# Side-chain changes in an antibody against a winged helix-turn-helix domain

A tryptophan near the N terminus offers a broad aromatic face in an otherwise highly charged site on the target, a winged helix-turn-helix domain-containing protein from Nocardioides. The binder is an antibody Fv, numbered sequentially along each chain. All structures and shifts in binding described here come from computation, not experiment.

Target: MWEVQDVRLDPSTRRVWRGADEVVLSRKEFDLVHALISRAGEIVTRDELMRDVWHTSFWSSSKTIDVHLGWVRRKLGDDTRRPTLITTIRGRGLRFEVSAPVHGRASV

Starting design: VH: QVQLQQSGAELVKPGASVKISCKASGVTFTDHSINWVKQRPGKGLEWIGQIDPIDDRTNYNGKFKGKATLTADKSSSTAYMQLSSLSSEDSAVYFCARSPVSLGSGIFDYWGQGTSVTVSS VL: DIQMTQTTSSLSASLGDRVTISCRASQDIYNKLNWYQQKPDGTVKLLIYYASDLQSGVPSRFSGSGSGTDYSLTISNLEQEDIATYFCQQRYSRPRTFGGGTKLEIK

The predicted pose of the binder on its target:
Amino acid sequence: MWEVQDVRLDPSTRRVWRGADEVVLSRKEFDLVHALISRAGEIVTRDELMRDVWHTSFWSSSKTIDVHLGWVRRKLGDDTRRPTLITTIRGRGLRFEVSAPVHGRASV
Amino acid sequence: QVQLQQSGAELVKPGASVKISCKASGVTFTDHSINWVKQRPGKGLEWIGQIDPIDDRTNYNGKFKGKATLTADKSSSTAYMQLSSLSSEDSAVYFCARSPVSLGSGIFDYWGQGTSVTVSS
Amino acid sequence: DIQMTQTTSSLSASLGDRVTISCRASQDIYNKLNWYQQKPDGTVKLLIYYASDLQSGVPSRFSGSGSGTDYSLTISNLEQEDIATYFCQQRYSRPRTFGGGTKLEIK
Repeated sequence: MWEVQDVRLDPSTRRVWRGADEVVLSRKEFDLVHALISRAGEIVTRDELMRDVWHTSFWSSSKTIDVHLGWVRRKLGDDTRRPTLITTIRGRGLRFEVSAPVHGRASV
Repeated sequence: QVQLQQSGAELVKPGASVKISCKASGVTFTDHSINWVKQRPGKGLEWIGQIDPIDDRTNYNGKFKGKATLTADKSSSTAYMQLSSLSSEDSAVYFCARSPVSLGSGIFDYWGQGTSVTVSS
Repeated sequence: DIQMTQTTSSLSASLGDRVTISCRASQDIYNKLNWYQQKPDGTVKLLIYYASDLQSGVPSRFSGSGSGTDYSLTISNLEQEDIATYFCQQRYSRPRTFGGGTKLEIK
């Protein structure tokens, strides 16, 4: 069982929650969240995501990752413009955030 | 060629601190994290923690929080581990190892030669 | 923490033998398993990552297998240079954890 912020993910039952609400993910969406949350706070490369989720070491485009990320963000209630759960680290990969980032505030 | 060169053996007294260096060459220092591993005689390997030199972000094994402090100096391509409040249980060989972003976190493809730390009264 | 267990601490074999070293995780690690070789002089080298992927420059007589909680390193056609201690390591979660090691000796 993984728990980061208010997301819980159980790999053995393939169930996911955001807060109190269970969220129904497709097979690929679940595998994407699982790959990211199990390495929360670390950058996961697009090569590793293609291997973990799509089971391939040879790919010409990782656009399918971005499509699935969009669906995941919507289903988890993450903001696509100012995400608090899963961020894109340009030129590197994706990261499941350990804590919500501050949105343009100077207070922290 | 990728090479991690560690500082030499240390003989120190209980209660003191020691700082071990790990200089990377043959690679862009910010393309990987530096990890530290402890090996005591007759014991296995223990992961101490990692530092990402691009932003100095660290992750520690909870067992070593308060014992180990990881830092990095990009200008010299050198990572450091400081061990504080040394006791006999800290006598070990300490390795640095790199984990390149391209392979994935937690894969240690090159290791330093090890630094022996002996804590003696 | 995920416990990694290598039940065989020491193993004796003859040159040319096929040797298998086992590693068990306390939970599923989803093939996030590496194998390392530590030579008698203390030097450490990555052999296998992602359970079965051979690191560049490692002889093809080394292979990795397994899934779930059970993993193995196989050395075919054992050579004198293979005298070493072999460690498995999981990278599924933090802290990273290692097996206790299996020391391989030549008869």

In the starting model, the light chain meets target W2, H34 and S38 and the charged residues E42, E48, R51 and D52, while the heavy chain reaches target G41 and E42. Each variant is compared with the baseline, the best design up to that point.

## Light-chain R to K at position 96

Light-chain R96, in CDR-L3, forms a salt bridge with target E42. With K in its place, predicted binding is stronger, and this variant becomes the baseline.

K96 keeps the bridge, while heavy-chain I54, D55 and R57 gain contacts with target R92, R95 and E97, respectively. Heavy-chain R57 lets go of target G41, and light-chain Y30 of target P11. The smaller cation may let the heavy chain settle more favorably.

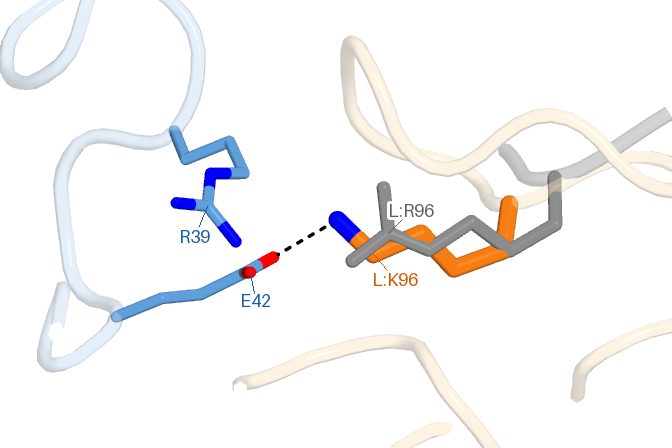
Light-chain R (gray) to K (orange) at position 96, with target R39 and E42 (blue). Here and below, any dashes link polar atoms that lie close in one sampled model; the discussion ignores those that don't recur across predictions.

## Heavy-chain S to G at position 105

In CDR-H3, heavy-chain S105 hydrogen-bonds to target E42 and, through its backbone, to target R39. The G variant is far inferior by the score. It cannot be placed reliably on the target, so loss of the hydroxyl and added loop flexibility are only possible causes.

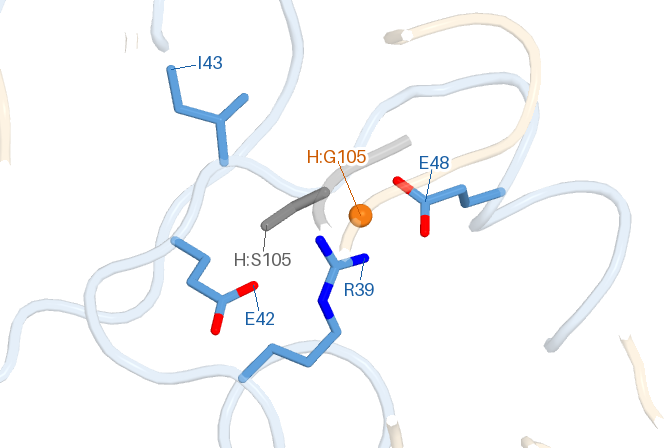
Heavy-chain S to G at position 105, with target R39, E42, I43 and E48.

## Light-chain Y to Q at position 92

Light-chain Y92, in CDR-L3, lies against target W2, H34 and S38 and hydrogen-bonds to W2 and H34. Changing it to Q is predicted to impair binding. Q92 bonds only to target S38, and light-chain R94 loses its salt bridge with target E42. An amide apparently cannot replace the ring's broad surface.

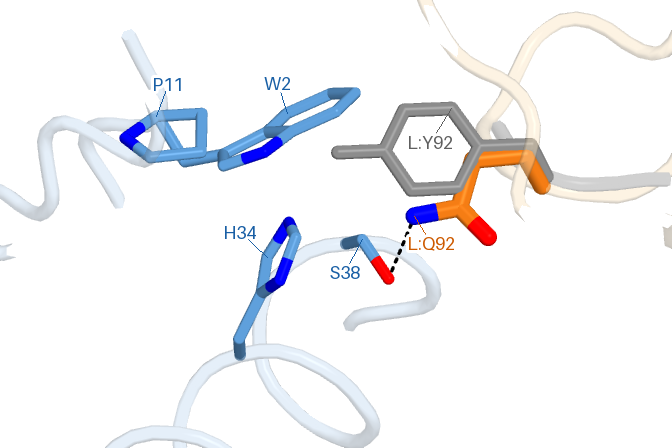
Light-chain Y to Q at position 92, with target W2, P11, H34 and S38.

## Light-chain R to T at position 94

Light-chain R94, also in CDR-L3, hydrogen-bonds to the backbone of target A40 and rests against target E42 in a salt bridge. The T variant comes out about level in the prediction, so R stays.

T94 hydrogen-bonds to E42. Heavy-chain D52 gains contact with target I43, light-chain Y92 adds a backbone bond to target S38, and heavy-chain N59 switches from target G41 to A40. These adjustments may offset the lost bridge.

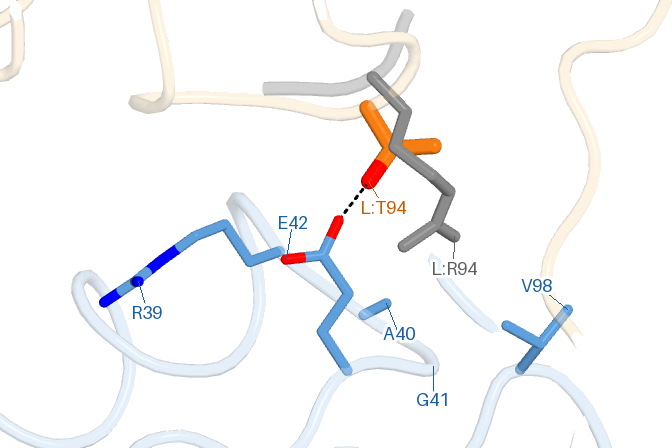
Light-chain R to T at position 94, with target R39, A40, G41, E42 and V98.

## Heavy-chain D to E at position 52

Heavy-chain D52, in CDR-H2, forms a salt bridge with target R92. Lengthening it to E leaves predicted binding about the same, and the baseline stands. E52 keeps the bridge and also touches target I43, which suggests that either acid fits here.

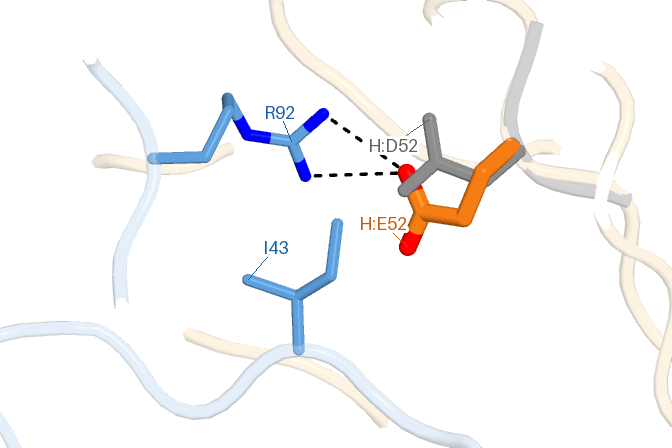
Heavy-chain D to E at position 52, with target I43 and R92.

## Light-chain Y to M at position 92

Here M replaces light-chain Y92, the ring that engages target W2, H34 and S38. The variant comes out behind in the prediction. M92 still contacts W2 and H34 but without hydrogen bonds, and the bridge from light-chain R94 to target E42 again disappears. Together with the Q variant, this suggests that the patch favors packing and hydrogen bonding combined.

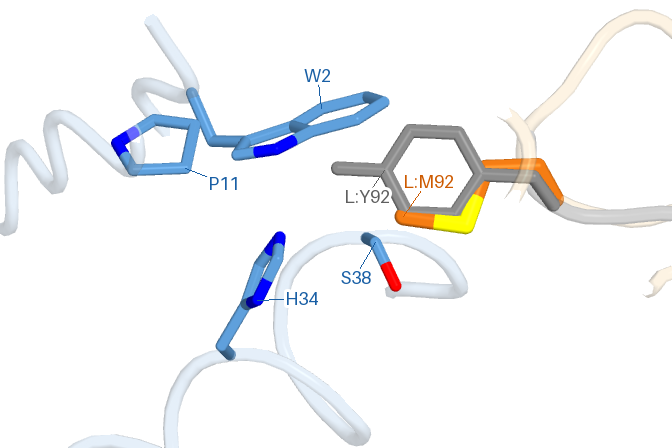
Light-chain Y to M at position 92, with target W2, P11, H34 and S38.

## Heavy-chain S to K at position 105

Heavy-chain S105, the hydrogen-bond partner of target R39 and E42, now becomes K. Predicted binding is far weaker, and no dependable model of the complex emerges. Since G also fares badly, the position probably needs a small polar side chain.

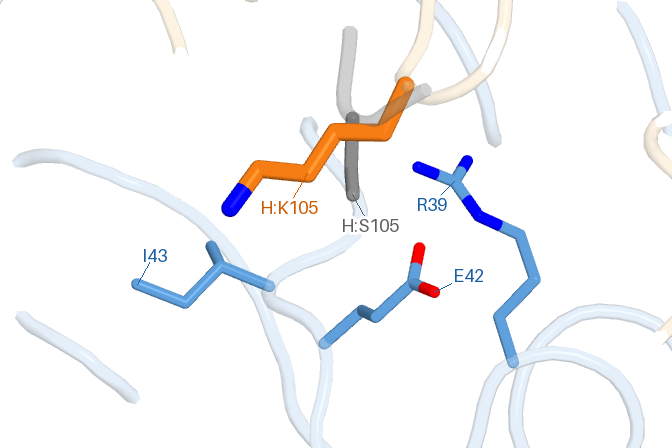
Heavy-chain S to K at position 105, with target R39, E42 and I43.

## Heavy-chain T to D at position 30

Heavy-chain T30, in CDR-H1, hydrogen-bonds through its backbone to target R92. The D variant is about equal by the score and is not kept. The same bond persists, as is plausible for a contact that does not use the side chain.

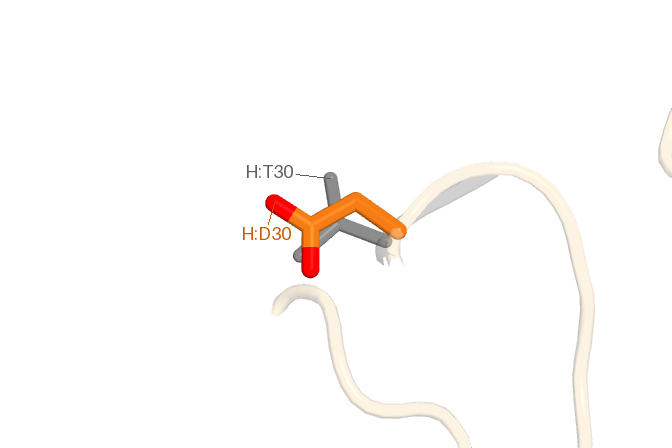
Heavy-chain T to D at position 30, with no target residue near enough to draw.

## Light-chain Y to H at position 30

In CDR-L1, light-chain Y30 leans on target H34. With H here, the design is inferior by the score. H30 makes no lasting target contact, and light-chain R94 no longer lies against target E42. The smaller ring probably falls short of H34.

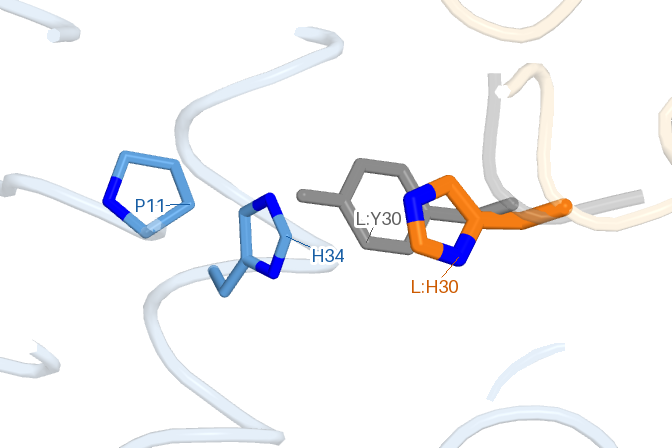
Light-chain Y to H at position 30, with target P11 and H34.

## Heavy-chain R to D at position 57

Heavy-chain R57, in CDR-H2, forms a salt bridge with target E97 but sits near the like charge of target R95. Reversing its charge with D is predicted to impair binding greatly. D57 only grazes target G41 and R95, and light-chain R94 loses its bridge to target E42. Repulsion from target E97 may contribute.

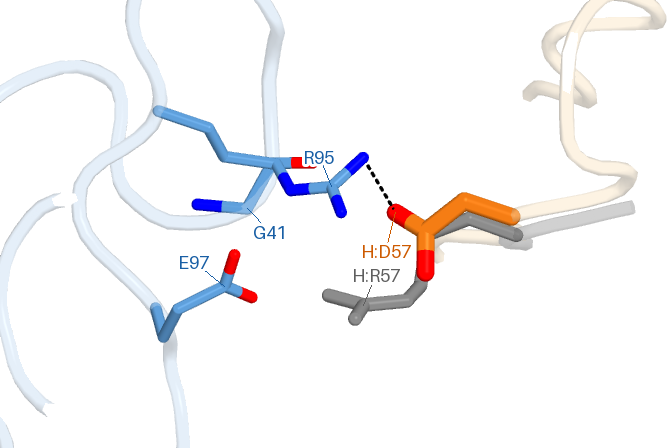
Heavy-chain R to D at position 57, with target G41, R95 and E97.

## Light-chain R to E at position 94

This change puts E in place of light-chain R94, which pairs with target E42 and bonds to the backbone of target A40. The variant falls far behind in the prediction, and its placement on the target is uncertain. Because neutral T is tolerated, repulsion from E42 is a likelier cause than the missing positive charge.

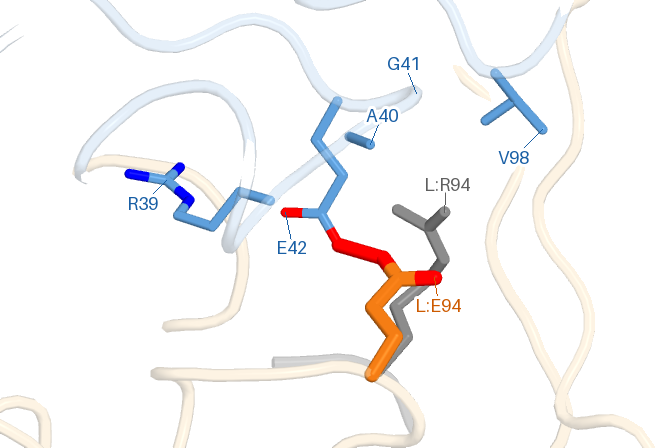
Light-chain R to E at position 94, with target R39, A40, G41, E42 and V98.

## Light-chain D to Y at position 53

Light-chain D53, in CDR-L2, makes a salt bridge with target R51. Predicted binding is weaker with Y. The ring lies against R51, but that contact seemingly does not repay the loss of the charge pair.

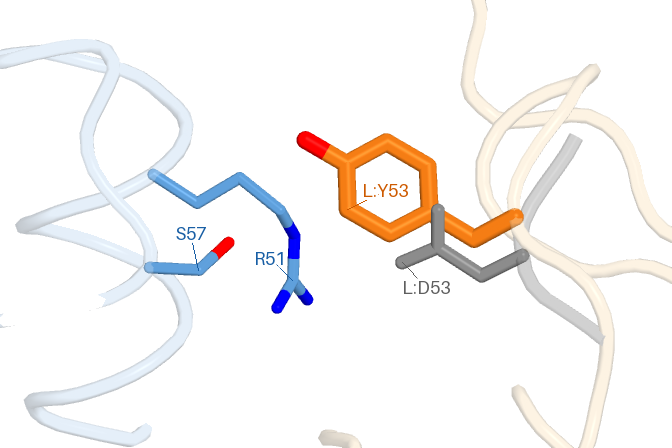
Light-chain D to Y at position 53, with target R51 and S57.

## Light-chain Y to H at position 50

Light-chain Y50, in the same loop, rests on target R51. Changing it to H has little predicted effect, and Y is retained. H50 rests on R51 too, so a smaller ring appears sufficient.

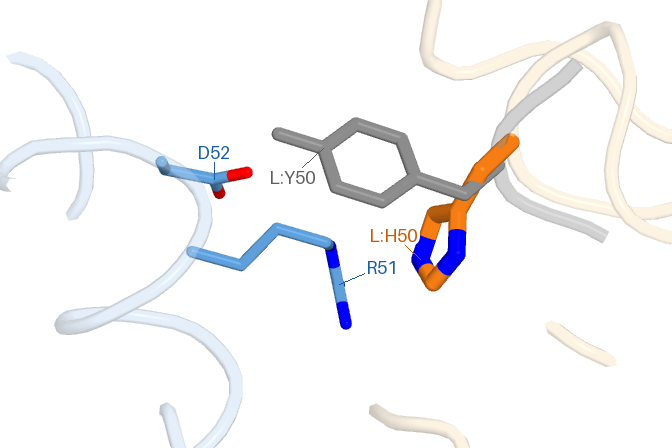
Light-chain Y to H at position 50, with target R51 and D52.

## Heavy-chain R to V at position 57

V now replaces heavy-chain R57, which bridges to target E97 while lying close to target R95. This variant is superior by the score and becomes the baseline.

V57 has only marginal contact with target G41 and R95, and light-chain R94 loses its packing and salt bridge with target E42, so new contacts do not explain the gain. A neutral residue may suit a spot where R faces repulsion from R95 and D could face it from E97.

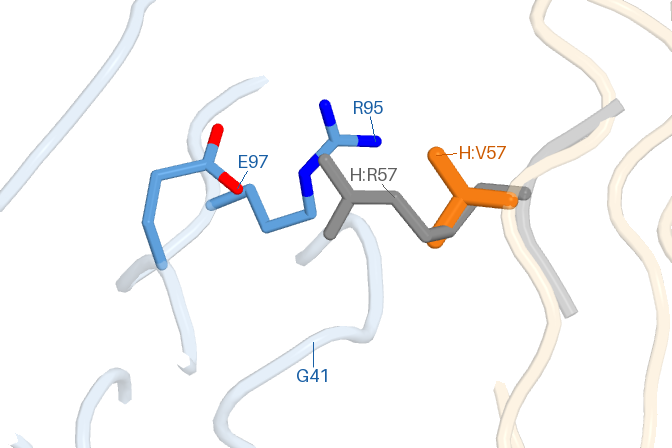
Heavy-chain R to V at position 57, with target G41, R95 and E97.

## Light-chain P to N at position 95

Light-chain P95, in CDR-L3, has no consistent contact with the target. Changing it to N is predicted to improve binding, and the change is carried forward.

N95 makes no lasting contact either, but neighboring light-chain R94 gains a backbone-to-backbone hydrogen bond with target S38 and settles against target R39. Removing the constraint of proline may let the loop fit more closely.

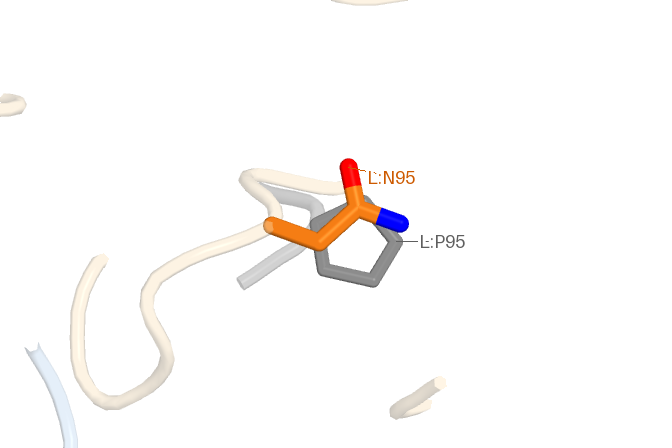
Light-chain P to N at position 95, with no target residue near enough to draw.

## Heavy-chain P to N at position 100

Heavy-chain P100, in CDR-H3, also lacks a stable target contact. With N, predicted binding is essentially unchanged, so P stays. N100 finds no steady partner, and a new bond from the backbone of heavy-chain S105 to target E48 brings no evident benefit.

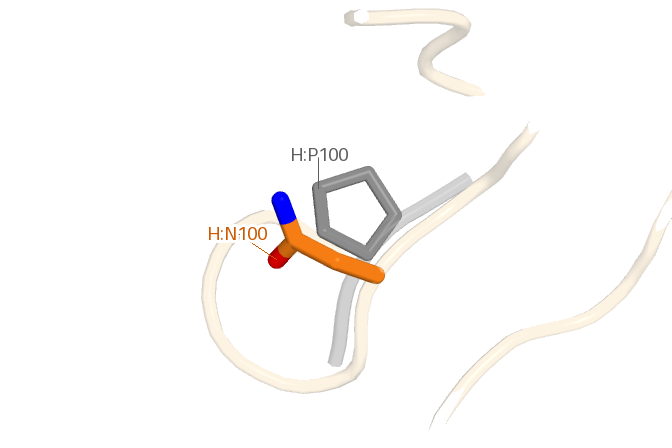
Heavy-chain P to N at position 100, with no target residue near enough to draw.

## Light-chain R to T at position 94, beside N95

In the current baseline, light-chain R94 bonds to the backbones of target S38 and A40 and lies against target R39. Changing it to T puts the variant ahead in the prediction, making it the baseline.

T94 keeps these contacts and adds packing against target E42. The same change was neutral earlier, when R94 still bridged to E42. With that bridge already gone and the adjacent proline replaced, T probably gives up less and fits better.

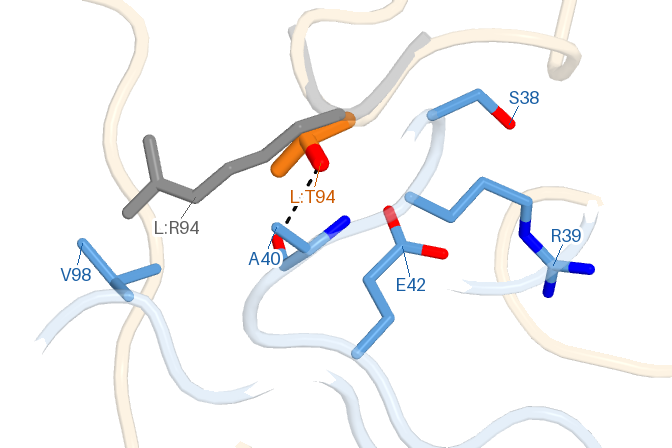
Light-chain R to T at position 94, with target S38, R39, A40, E42 and V98.

## Heavy-chain D to Y at position 52

Heavy-chain D52, the salt-bridge partner of target R92, becomes Y. The variant is roughly level by the score and is not adopted.

Y52 lies against target E42 and I43 and bonds to the I43 backbone. Heavy-chain Q50 gains a bond to E42, while heavy-chain V101 leaves target R92 and heavy-chain S105 leaves target R39 and E42, each turning to I43. The gains and losses appear to cancel.

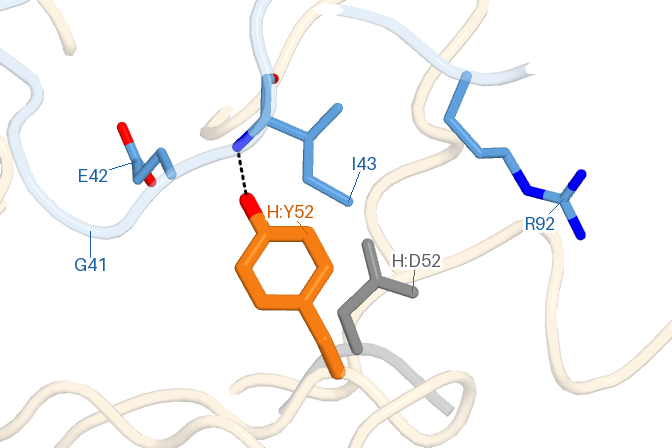
Heavy-chain D to Y at position 52, with target G41, E42, I43 and R92.

## The resulting design

The best design overall is: VH: QVQLQQSGAELVKPGASVKISCKASGVTFTDHSINWVKQRPGKGLEWIGQIDPIDDVTNYNGKFKGKATLTADKSSSTAYMQLSSLSSEDSAVYFCARSPVSLGSGIFDYWGQGTSVTVSS VL: DIQMTQTTSSLSASLGDRVTISCRASQDIYNKLNWYQQKPDGTVKLLIYYASDLQSGVPSRFSGSGSGTDYSLTISNLEQEDIATYFCQQRYSTNKTFGGGTKLEIK

It carries heavy-chain V57 and light-chain T94, N95 and K96. Its predicted binding is far stronger than that of the starting design, and its interface is modelled with confidence.

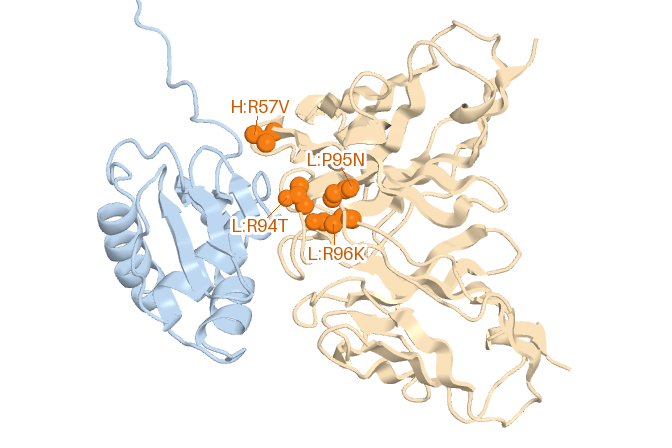
The whole final complex, with the target pale blue, the binder pale orange and side chains that differ from the start as orange spheres.

## What the target wants from a binder

Around target W2 and H34, the predictions favor tyrosine. Light-chain Y92 combines packing and hydrogen bonding in a way that neither Q nor M matches, and light-chain Y30 reaches a surface that H does not.

Along target S38 to E42, they favor small hydroxyl-bearing residues at heavy-chain 105 and light-chain 94, with K at light-chain 96 pairing with E42. The advantage of T94 appears with heavy-chain V57 and light-chain N95 already present, and N95 itself seems to act through loop shape. The changes to avoid most here are G or K at heavy-chain 105 and E at light-chain 94.

Elsewhere, the modelled interface rests on complementary charges. Light-chain D53 pairs with target R51 and is preferred to Y, while heavy-chain D52 and D55 meet target R92 and R95, although position 52 also accepts E or Y. Light-chain K32 and R91 pair with target D52 and E48, but no variant tests them. At heavy-chain 57, near the opposite charges of target R95 and E97, the predictions favor neutral V over R and strongly disfavor D.